# Side-chain substitutions in a minibinder against a Hymenobacter chemoreceptor zinc-binding domain-containing protein

Target sequence: MSDDLKQEFDAARIKHMLFKSKLRSALFGSQTAEGPIRDPQQCAFGHWLTQRVLPDFGHLSESRELDRLHTQIHREASRLLDMHHAGQQDAAIAELTEINRLADQITRLLRTMEDSVRSGR

Starting binder: MSEREREYLLYQLRDLISILELAERLIENSSTGDREVASILIDIVEYALDIFDFIQEAEEEEEEEEEEDD

A model of the two together, with the target as the first chain:
Amino acid sequence: MSDDLKQEFDAARIKHMLFKSKLRSALFGSQTAEGPIRDPQQCAFGHWLTQRVLPDFGHLSESRELDRLHTQIHREASRLLDMHHAGQQDAAIAELTEINRLADQITRLLRTMEDSVRSGR
Amino acid sequence: MSEREREYLLYQLRDLISILELAERLIENSSTGDREVASILIDIVEYALDIFDFIQEAEEEEEEEEEEDD
Repeated sequence: MSDDLKQEFDAARIKHMLFKSKLRSALFGSQTAEGPIRDPQQCAFGHWLTQRVLPDFGHLSESRELDRLHTQIHREASRLLDMHHAGQQDAAIAELTEINRLADQITRLLRTMEDSVRSGR
Repeated sequence: MSEREREYLLYQLRDLISILELAERLIENSSTGDREVASILIDIVEYALDIFDFIQEAEEEEEEEEEEDD
């Protein structure tokens, strides 16, 4: 049981890191799909939140904060993509710092939530 | 290739290395379903293809210039 949970959280970490990397790719001009970057419902990490975290662990405050931060980071990512398409590429790239800050908060919450879930909460 | 483009490629490569290390750990602990592993690997391949698209565009430019000389 705990090994399966560790694997779920490691998969979630990969999905989260890929989101960040794909956003950076798009801001540097790559032709990557923007839907999964803009829309939390098209995001693989977002699917995990909806199908697993909120139904099974929604009683944990970490789960609700994770959902809130995930919504926020997609909103910011969409704004940066809008800036990029409006010709403000350098400004959008500079604001990746804020994306990194939100991403670090999500990473810390994943660790805290994993510890809570694996302890039987 | 410009300094900014080089820094971008190095940063994307470092991220890819980190992601692959996590993927290796995930597979080593192998009770994970084949479909989830496949989905993650597909996403990693799509990310790597963004890097290749950048390099391939530069390579195609060089090939077009060489063909014009013929």

All structures and effects on binding described here were predicted computationally rather than measured.

## Trial 1: tyrosine 8 to aspartate, leucine 26 to glutamine

In the binder's first helix, Tyr8 lay against target Ser25 and Phe28, hydrogen bonding to the serine, while Leu26 rested on target Gln7 and Ala11. Replacing them with aspartate and glutamine weakened predicted binding, so the starting design remained the baseline. The variant could not be placed confidently on the target, perhaps because nonpolar contact was removed at both ends of the helix.

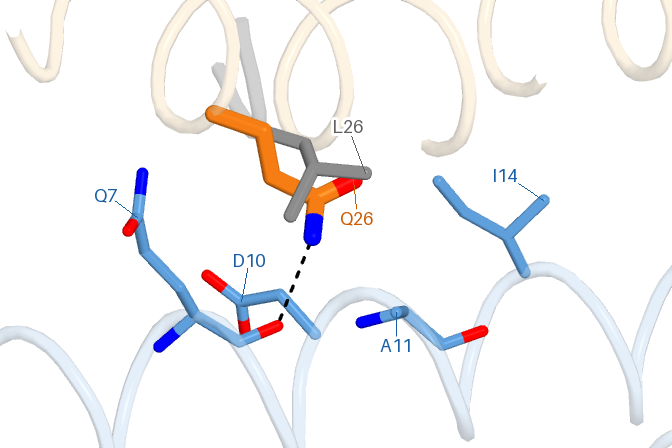
Leucine 26 to glutamine near target Gln7, Asp10, Ala11 and Ile14, with the old side chain gray, the new one orange and target residues blue. Each close-up shows one of several predicted models, with close polar atoms joined by dashes; the text follows the consensus of the predictions, so the two can differ.

## Trial 2: tyrosine 11 to glutamate

Tyr11, in the binder's first helix, leaned on target Arg24. With glutamate there, predicted affinity rose, and this became the baseline. Glu11 kept the packing and added a salt bridge to Arg24, the likely source of the gain.

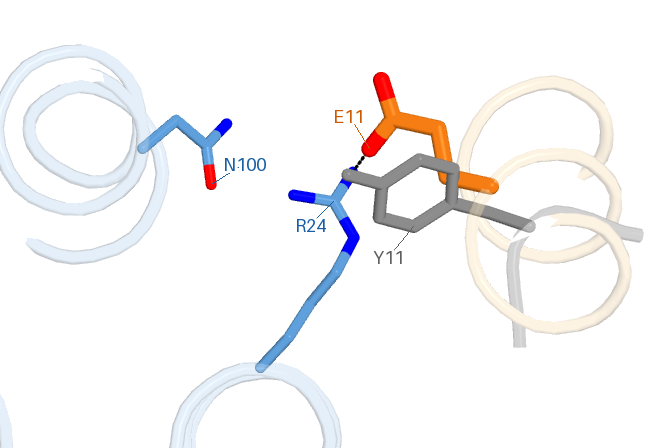
Tyrosine 11 to glutamate, with target Arg24 and Asn100.

## Trial 3: tyrosine 8 to lysine, aspartate 15 to tyrosine

Binder Tyr8 covered target Arg24, Ser25 and Phe28, and Asp15, two turns along, hydrogen bonded to target Ser21. The predicted effect of lysine and tyrosine was negative. Lys8 found no lasting partner, while Tyr15 lay against target Met17 and Lys20 and bonded to the Met17 backbone. Salt bridges to target Arg24 and Asp90 vanished, suggesting that this end of the helix had loosened.

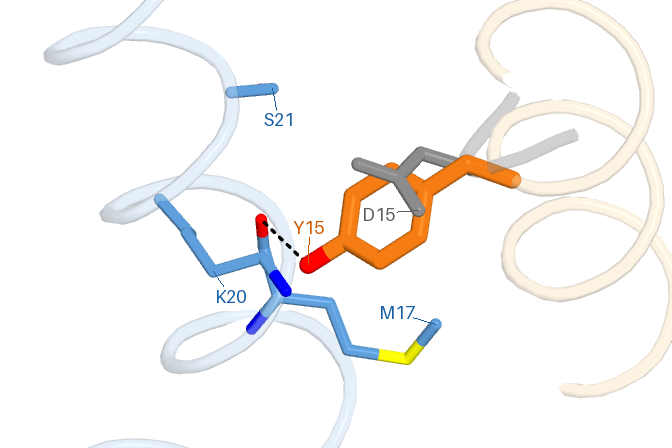
Aspartate 15 to tyrosine, with target Met17, Lys20 and Ser21.

## Trial 4: aspartate 15 to asparagine, glutamate 57 to valine

Binder Asp15 bonded to target Ser21, whereas Glu57 in the second helix only grazed target Gly29. Predicted affinity fell with asparagine and valine. Asn15 merely brushed target Met17 and Ser21, and Val57 held no contact. Losing the carboxylate's hydrogen bond was a plausible cause, though the substitutions were not separated.

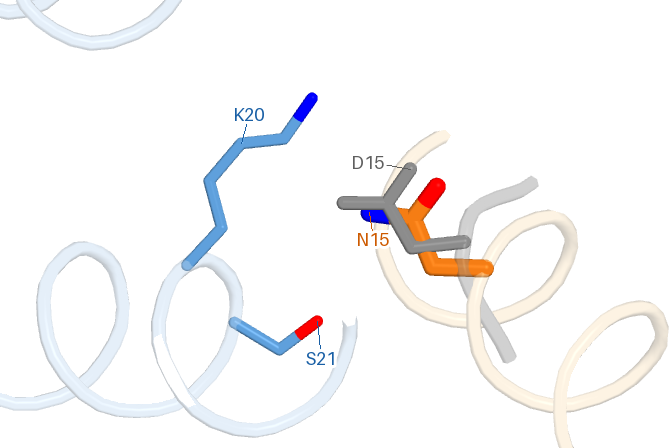
Aspartate 15 to asparagine, with target Lys20 and Ser21.

## Trial 5: threonine 32 to tryptophan, isoleucine 40 to tyrosine

Thr32, in the binder's loop, skimmed target Gln7, and Ile40 in the second helix sat on target Ile14. Tryptophan and tyrosine made predicted binding weaker. Trp32 reached target Ala11, while Tyr40 packed against target Ile14 and Lys15 and hydrogen bonded to the lysine. Binder Glu36 lost its salt bridge to that lysine, so the added bulk may have displaced a better interaction.

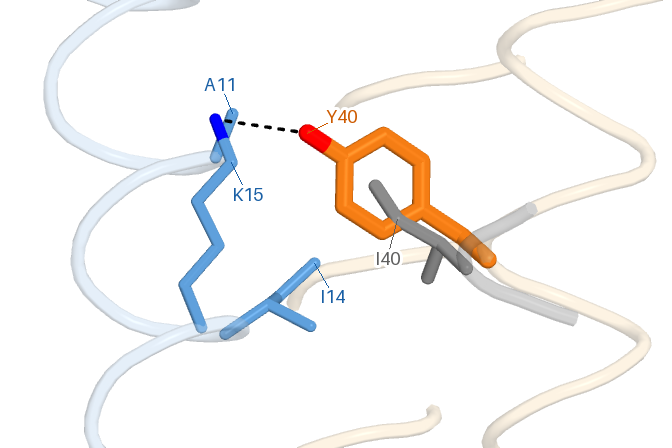
Isoleucine 40 to tyrosine, with target Ala11, Ile14 and Lys15.

## Trial 6: serine 39 to alanine

Ser39, in the binder's second helix, had no consistent target contact. Alanine left predicted affinity essentially unchanged and was not kept. It also stayed clear of the target, and a new salt bridge from binder Asp43 to target Lys22 brought no evident benefit.

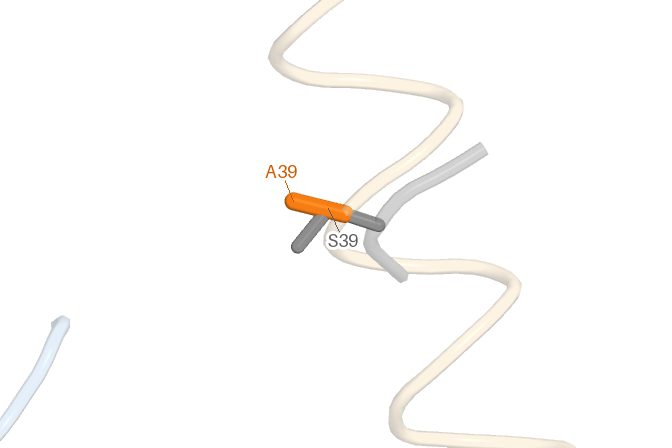
Serine 39 to alanine, with no target residue close enough to draw.

## Trial 7: aspartate 43 to glutamate, glutamate 57 to arginine

Both second-helix residues were marginal contacts, binder Asp43 with target Leu18 and Lys22, and Glu57 with target Gly29. Glutamate and arginine strengthened predicted binding, and both entered the baseline. Glu43 packed on Leu18, while Arg57 lay against Gly29 and hydrogen bonded to the backbone of target Phe28. Longer side chains probably closed gaps here, although either could have carried the gain.

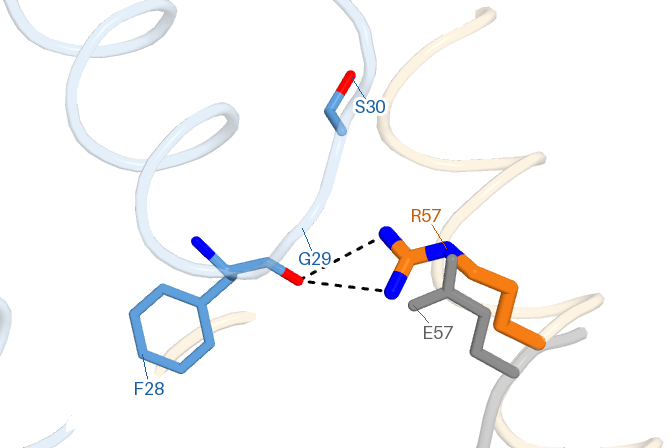
Glutamate 57 to arginine, with target Phe28, Gly29 and Ser30.

## Trial 8: isoleucine 19 to lysine, asparagine 29 to leucine

Midway along the binder's first helix, Ile19 nestled against target Met17 and Leu18. At its end, Asn29 touched target Gln7 and made a backbone hydrogen bond with it. Predicted affinity fell sharply with lysine and leucine, and the model found no reliable binding arrangement. Forcing a charge into the hydrophobic center was the likelier cause, but Leu29 may have contributed.

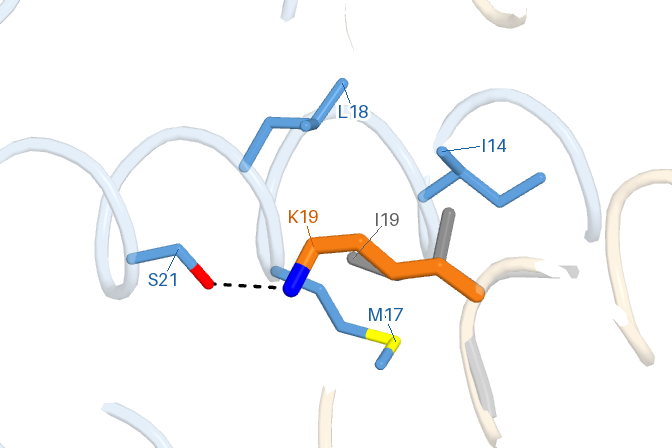
Isoleucine 19 to lysine, with target Ile14, Met17, Leu18 and Ser21.

## Trial 9: arginine 25 to lysine, serine 31 to tyrosine

Binder Arg25, in the first helix, paired with target Asp10 but sat near the like charge of target Arg13. The loop's Ser31 hydrogen bonded to target Asp4 and Gln7. Lysine and tyrosine had a neutral predicted effect, and the baseline stood. Lys25 hardly reached Asp10 and Tyr31 lost contact, suggesting that these peripheral polar interactions contributed little.

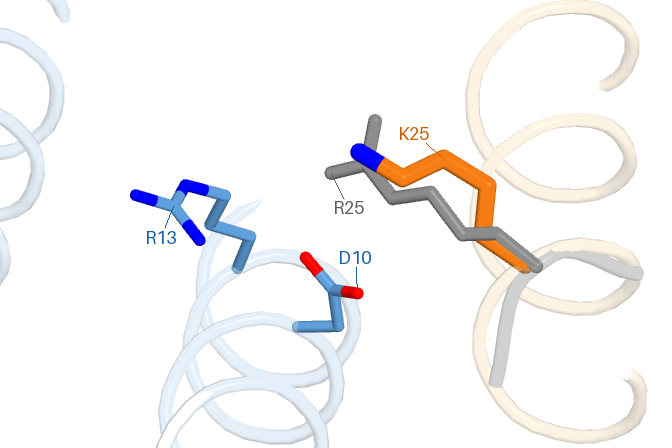
Arginine 25 to lysine, with target Asp10 and Arg13.

## Trial 10: aspartate 50 to isoleucine, phenylalanine 54 to methionine

In the binder's second helix, Asp50 hydrogen bonded to target Ser30 and Phe54 packed against target Phe28. Predicted binding was weaker with isoleucine and methionine. Ile50 only grazed target Ser25 and Ser30, while Met54 left Phe28 and just brushed Ser30. The lost aromatic contact may have mattered, and β-branched isoleucine may have fitted poorly. Farther off, binder Asp15 lost its bond to target Ser21.

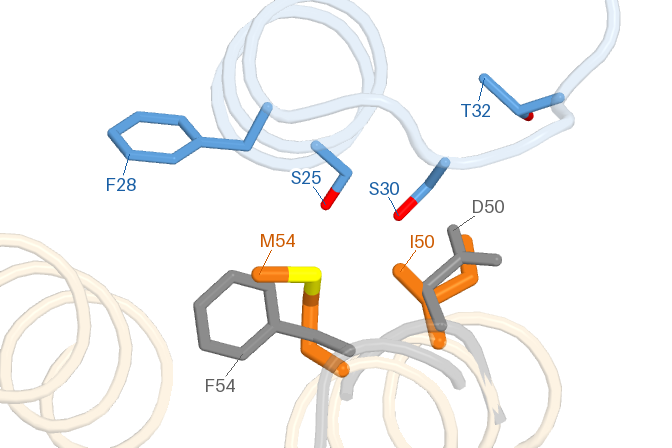
Aspartate 50 to isoleucine and phenylalanine 54 to methionine, with target Ser25, Phe28, Ser30 and Thr32.

## Trial 11: glutamate 36 to proline, glutamate 43 to lysine

Early in the binder's second helix, Glu36 lightly touched target Ala11 and Lys15, and Glu43 rested on target Leu18. Proline and lysine had a negative predicted effect. Pro36 made no lasting contact and Lys43 still packed on Leu18, but binder Glu46 lost its salt bridge to target Lys22. Removing acids and adding a base probably suited this lysine-bearing surface poorly.

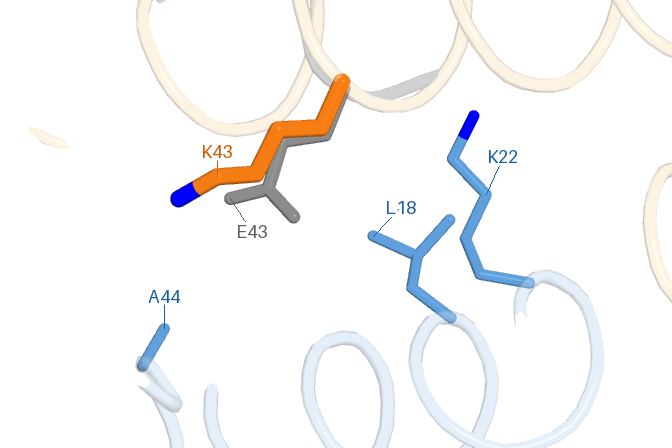
Glutamate 43 to lysine, with target Leu18, Lys22 and Ala44.

## Trial 12: arginine 25 to lysine, phenylalanine 54 to methionine

Binder Arg25 bridged to target Asp10, and Phe54 lay on target Phe28. With lysine and methionine, predicted affinity fell. Lys25 lost contact, while Met54 stayed against Phe28. Since Lys25 had been tolerated in trial 9, suspicion fell on the methionine, which may have matched the target's ring less well than phenylalanine.

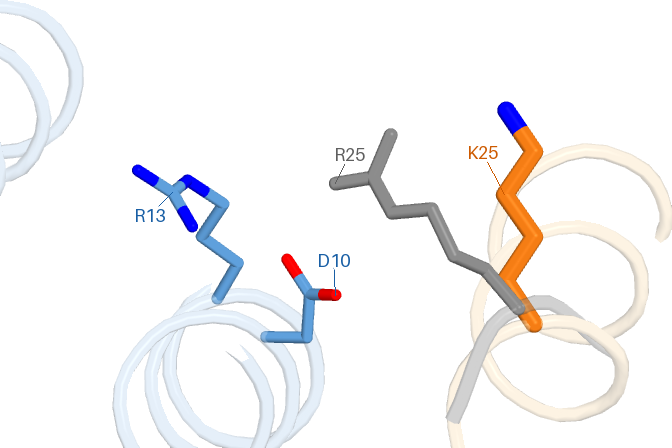
Arginine 25 to lysine, with target Asp10 and Arg13.

## Trial 13: glutamine 12 to glutamate, serine 30 to threonine

Gln12, in the binder's first helix, hydrogen bonded to target Arg24 and the backbone of target Ser21. The binder loop's Ser30 skimmed target Gln7. Predicted binding held steady with glutamate and threonine, and neither was retained. Thr30 remained marginal, while Glu12 bonded to target Ser25 and formed a salt bridge with Arg24. Binder Glu11 lost its own bridge to that arginine, so one acid apparently just replaced another.

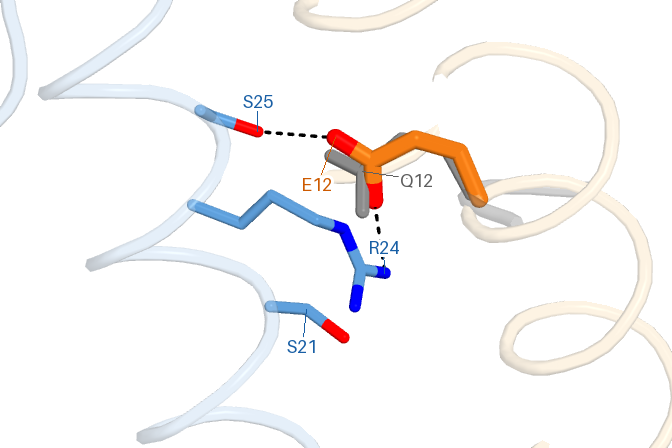
Glutamine 12 to glutamate, with target Ser21, Arg24 and Ser25.

## Trial 14: arginine 4 to glutamate, tyrosine 8 to aspartate

Near the binder's N-terminus, Arg4 packed on target Phe28 and Ile93 and paired with target Asp90. Tyr8 spanned target Arg24, Ser25 and Phe28. Glutamate and aspartate made predicted binding much weaker. Glu4 lost contact, Asp8 retained only Phe28, and binder Gln12 and Asp15 lost their bonds to target Ser21. Repulsion from Asp90 may have compounded the loss of the tyrosine ring.

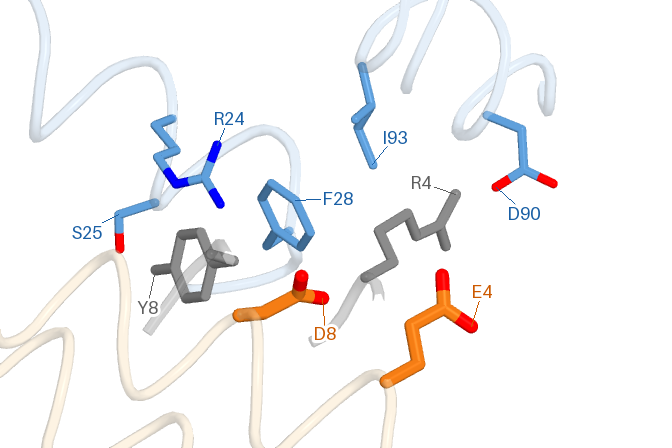
Arginine 4 to glutamate and tyrosine 8 to aspartate, with target Arg24, Ser25, Phe28, Asp90 and Ile93.

## Trial 15: tyrosine 47 to leucine, leucine 49 to glutamine

In the binder's second helix, Tyr47 pressed on target Leu18 and Ser21, while Leu49 had no regular partner. The predicted effect of leucine and glutamine was positive, making this the baseline. Leu47 touched Ser21, Gln49 stayed off the target, and binder Asp50 gained packing and a hydrogen bond with target Ser25. The smaller residue at 47 may have let the helix settle closer, though it was not tested alone.

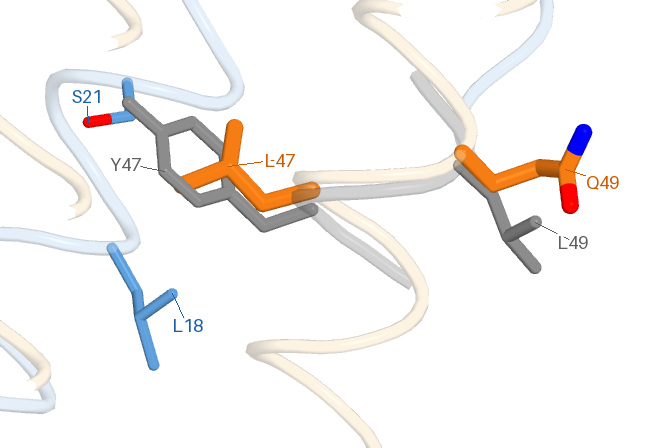
Tyrosine 47 to leucine and leucine 49 to glutamine, with target Leu18 and Ser21.

## Trial 16: aspartate 15 to tyrosine

Binder Asp15 now touched target Met17, hydrogen bonded to target Ser21 and formed a salt bridge with target Arg24. Tyrosine alone caused a large fall in predicted affinity. It packed against target Lys20 and Ser21 and bonded to the lysine, but gave up aspartate's polar links. Together with trials 3 and 4, this suggested that the site needed a small, negatively charged residue.

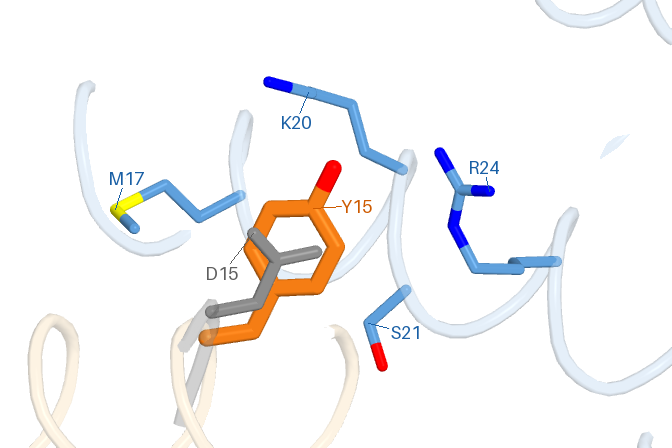
Aspartate 15 to tyrosine, with target Met17, Lys20, Ser21 and Arg24.

## Trial 17: arginine 25 to serine, glutamate 46 to leucine

Binder Arg25 paired with target Asp10, close to the positive target Lys6 and Arg13. Glu46, in the second helix, paired with target Lys22. Serine and leucine left predicted affinity about level and were set aside. Ser25 hydrogen bonded to Lys6, and Leu46 lost contact. Relief of repulsion may have offset the lost salt bridges, or these may have been worth little.

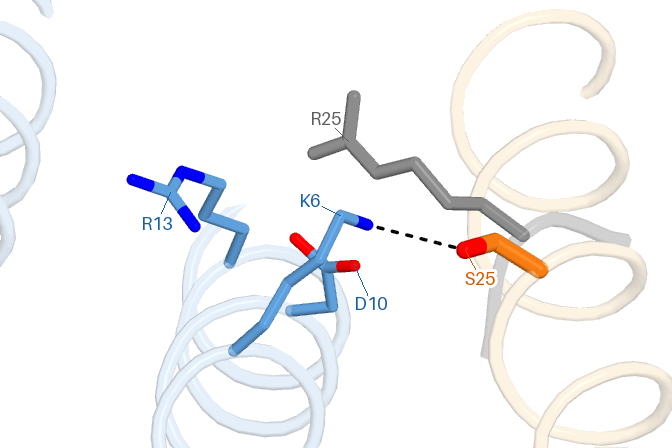
Arginine 25 to serine, with target Lys6, Asp10 and Arg13.

## Trial 18: threonine 32 to proline, aspartate 50 to leucine

The binder's Thr32 had no stable contact, while Asp50 touched target Ser25 and hydrogen bonded to it and to target Ser30. Predicted binding was stronger with proline and leucine, and both joined the baseline. Pro32 remained off the target, Leu50 packed on target Ser25 and Thr32, and binder Glu43 gained a salt bridge to target Lys22. Leucine may have filled the site better than aspartate or the earlier isoleucine, while proline may have stiffened the loop.

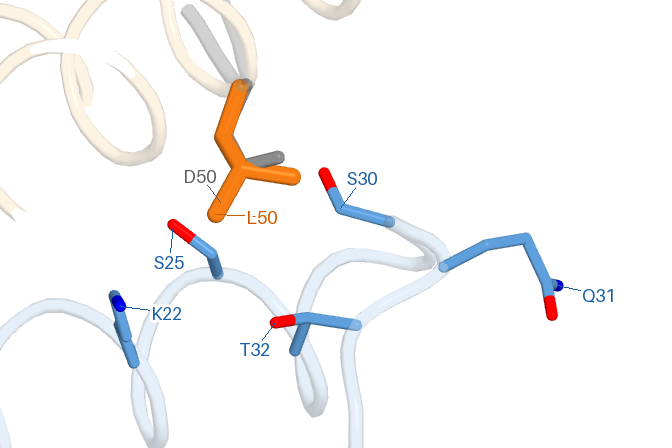
Aspartate 50 to leucine, with target Lys22, Ser25, Ser30, Gln31 and Thr32.

## Trial 19: arginine 4 to glutamine, arginine 35 to proline

Binder Arg4 contacted target Phe28, Ile93 and Asp90, while Arg35 in the second helix had no steady partner. Glutamine and proline made little difference to predicted binding, so the baseline was retained. Gln4 kept only Phe28, and Pro35 stayed out of contact. The Asp90 salt bridge therefore seemed dispensable, pointing to the charge reversal or the lost tyrosine as the problem in trial 14.

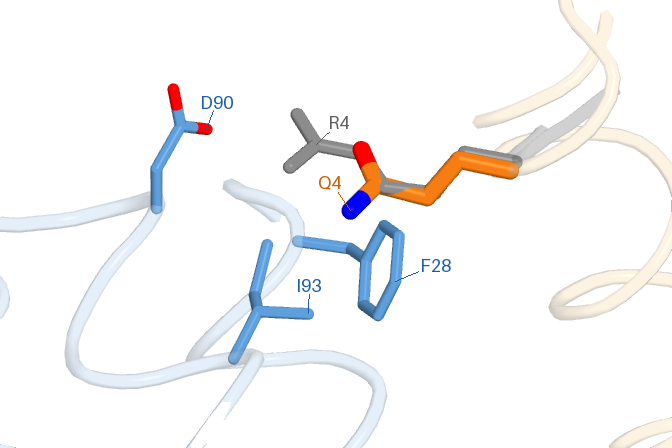
Arginine 4 to glutamine, with target Phe28, Asp90 and Ile93.

## The resulting design

The best design came from trial 18: MSEREREYLLEQLRDLISILELAERLIENSSPGDREVASILIEIVELAQLIFDFIQRAEEEEEEEEEEDD

It differed from the start at Glu11, Pro32, Glu43, Leu47, Gln49, Leu50 and Arg57. Its predicted binding was far stronger, and its interface was modelled with confidence.

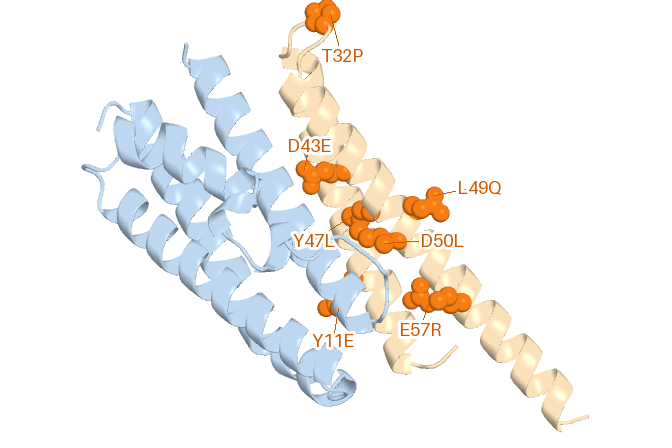
The final complex, with the target pale blue, the binder pale orange and side chains that differ from the start as orange spheres.

## What the predictions favored

The predictions favored a nonpolar center, with binder Ile19, Leu22, Ile40 and Leu47 covering target Ile14, Met17 and Leu18, and binder Leu26 on target Ala11. Around target Phe28, they favored aromatic rings at binder positions 8 and 54, accompanied by Leu50 against target Ser25 and Arg57 reaching the Phe28 backbone.

The clearest preferences, each isolated by a single substitution, were for acids at binder positions 11 and 15, facing target Arg24, with Asp15 also bonding to target Ser21. An acid at binder position 43, beside target Lys22, appeared in the favored designs too. Most other assignments rested on paired substitutions and were less certain. The salt bridges from binder positions 4, 25 and 46 could be lost with little predicted cost.

The predictions disfavored designs that put a charge at binder position 8 or 19, a bulky or neutral residue at 15, a base at 43, methionine at 54, or large aromatics at 32 and 40 together.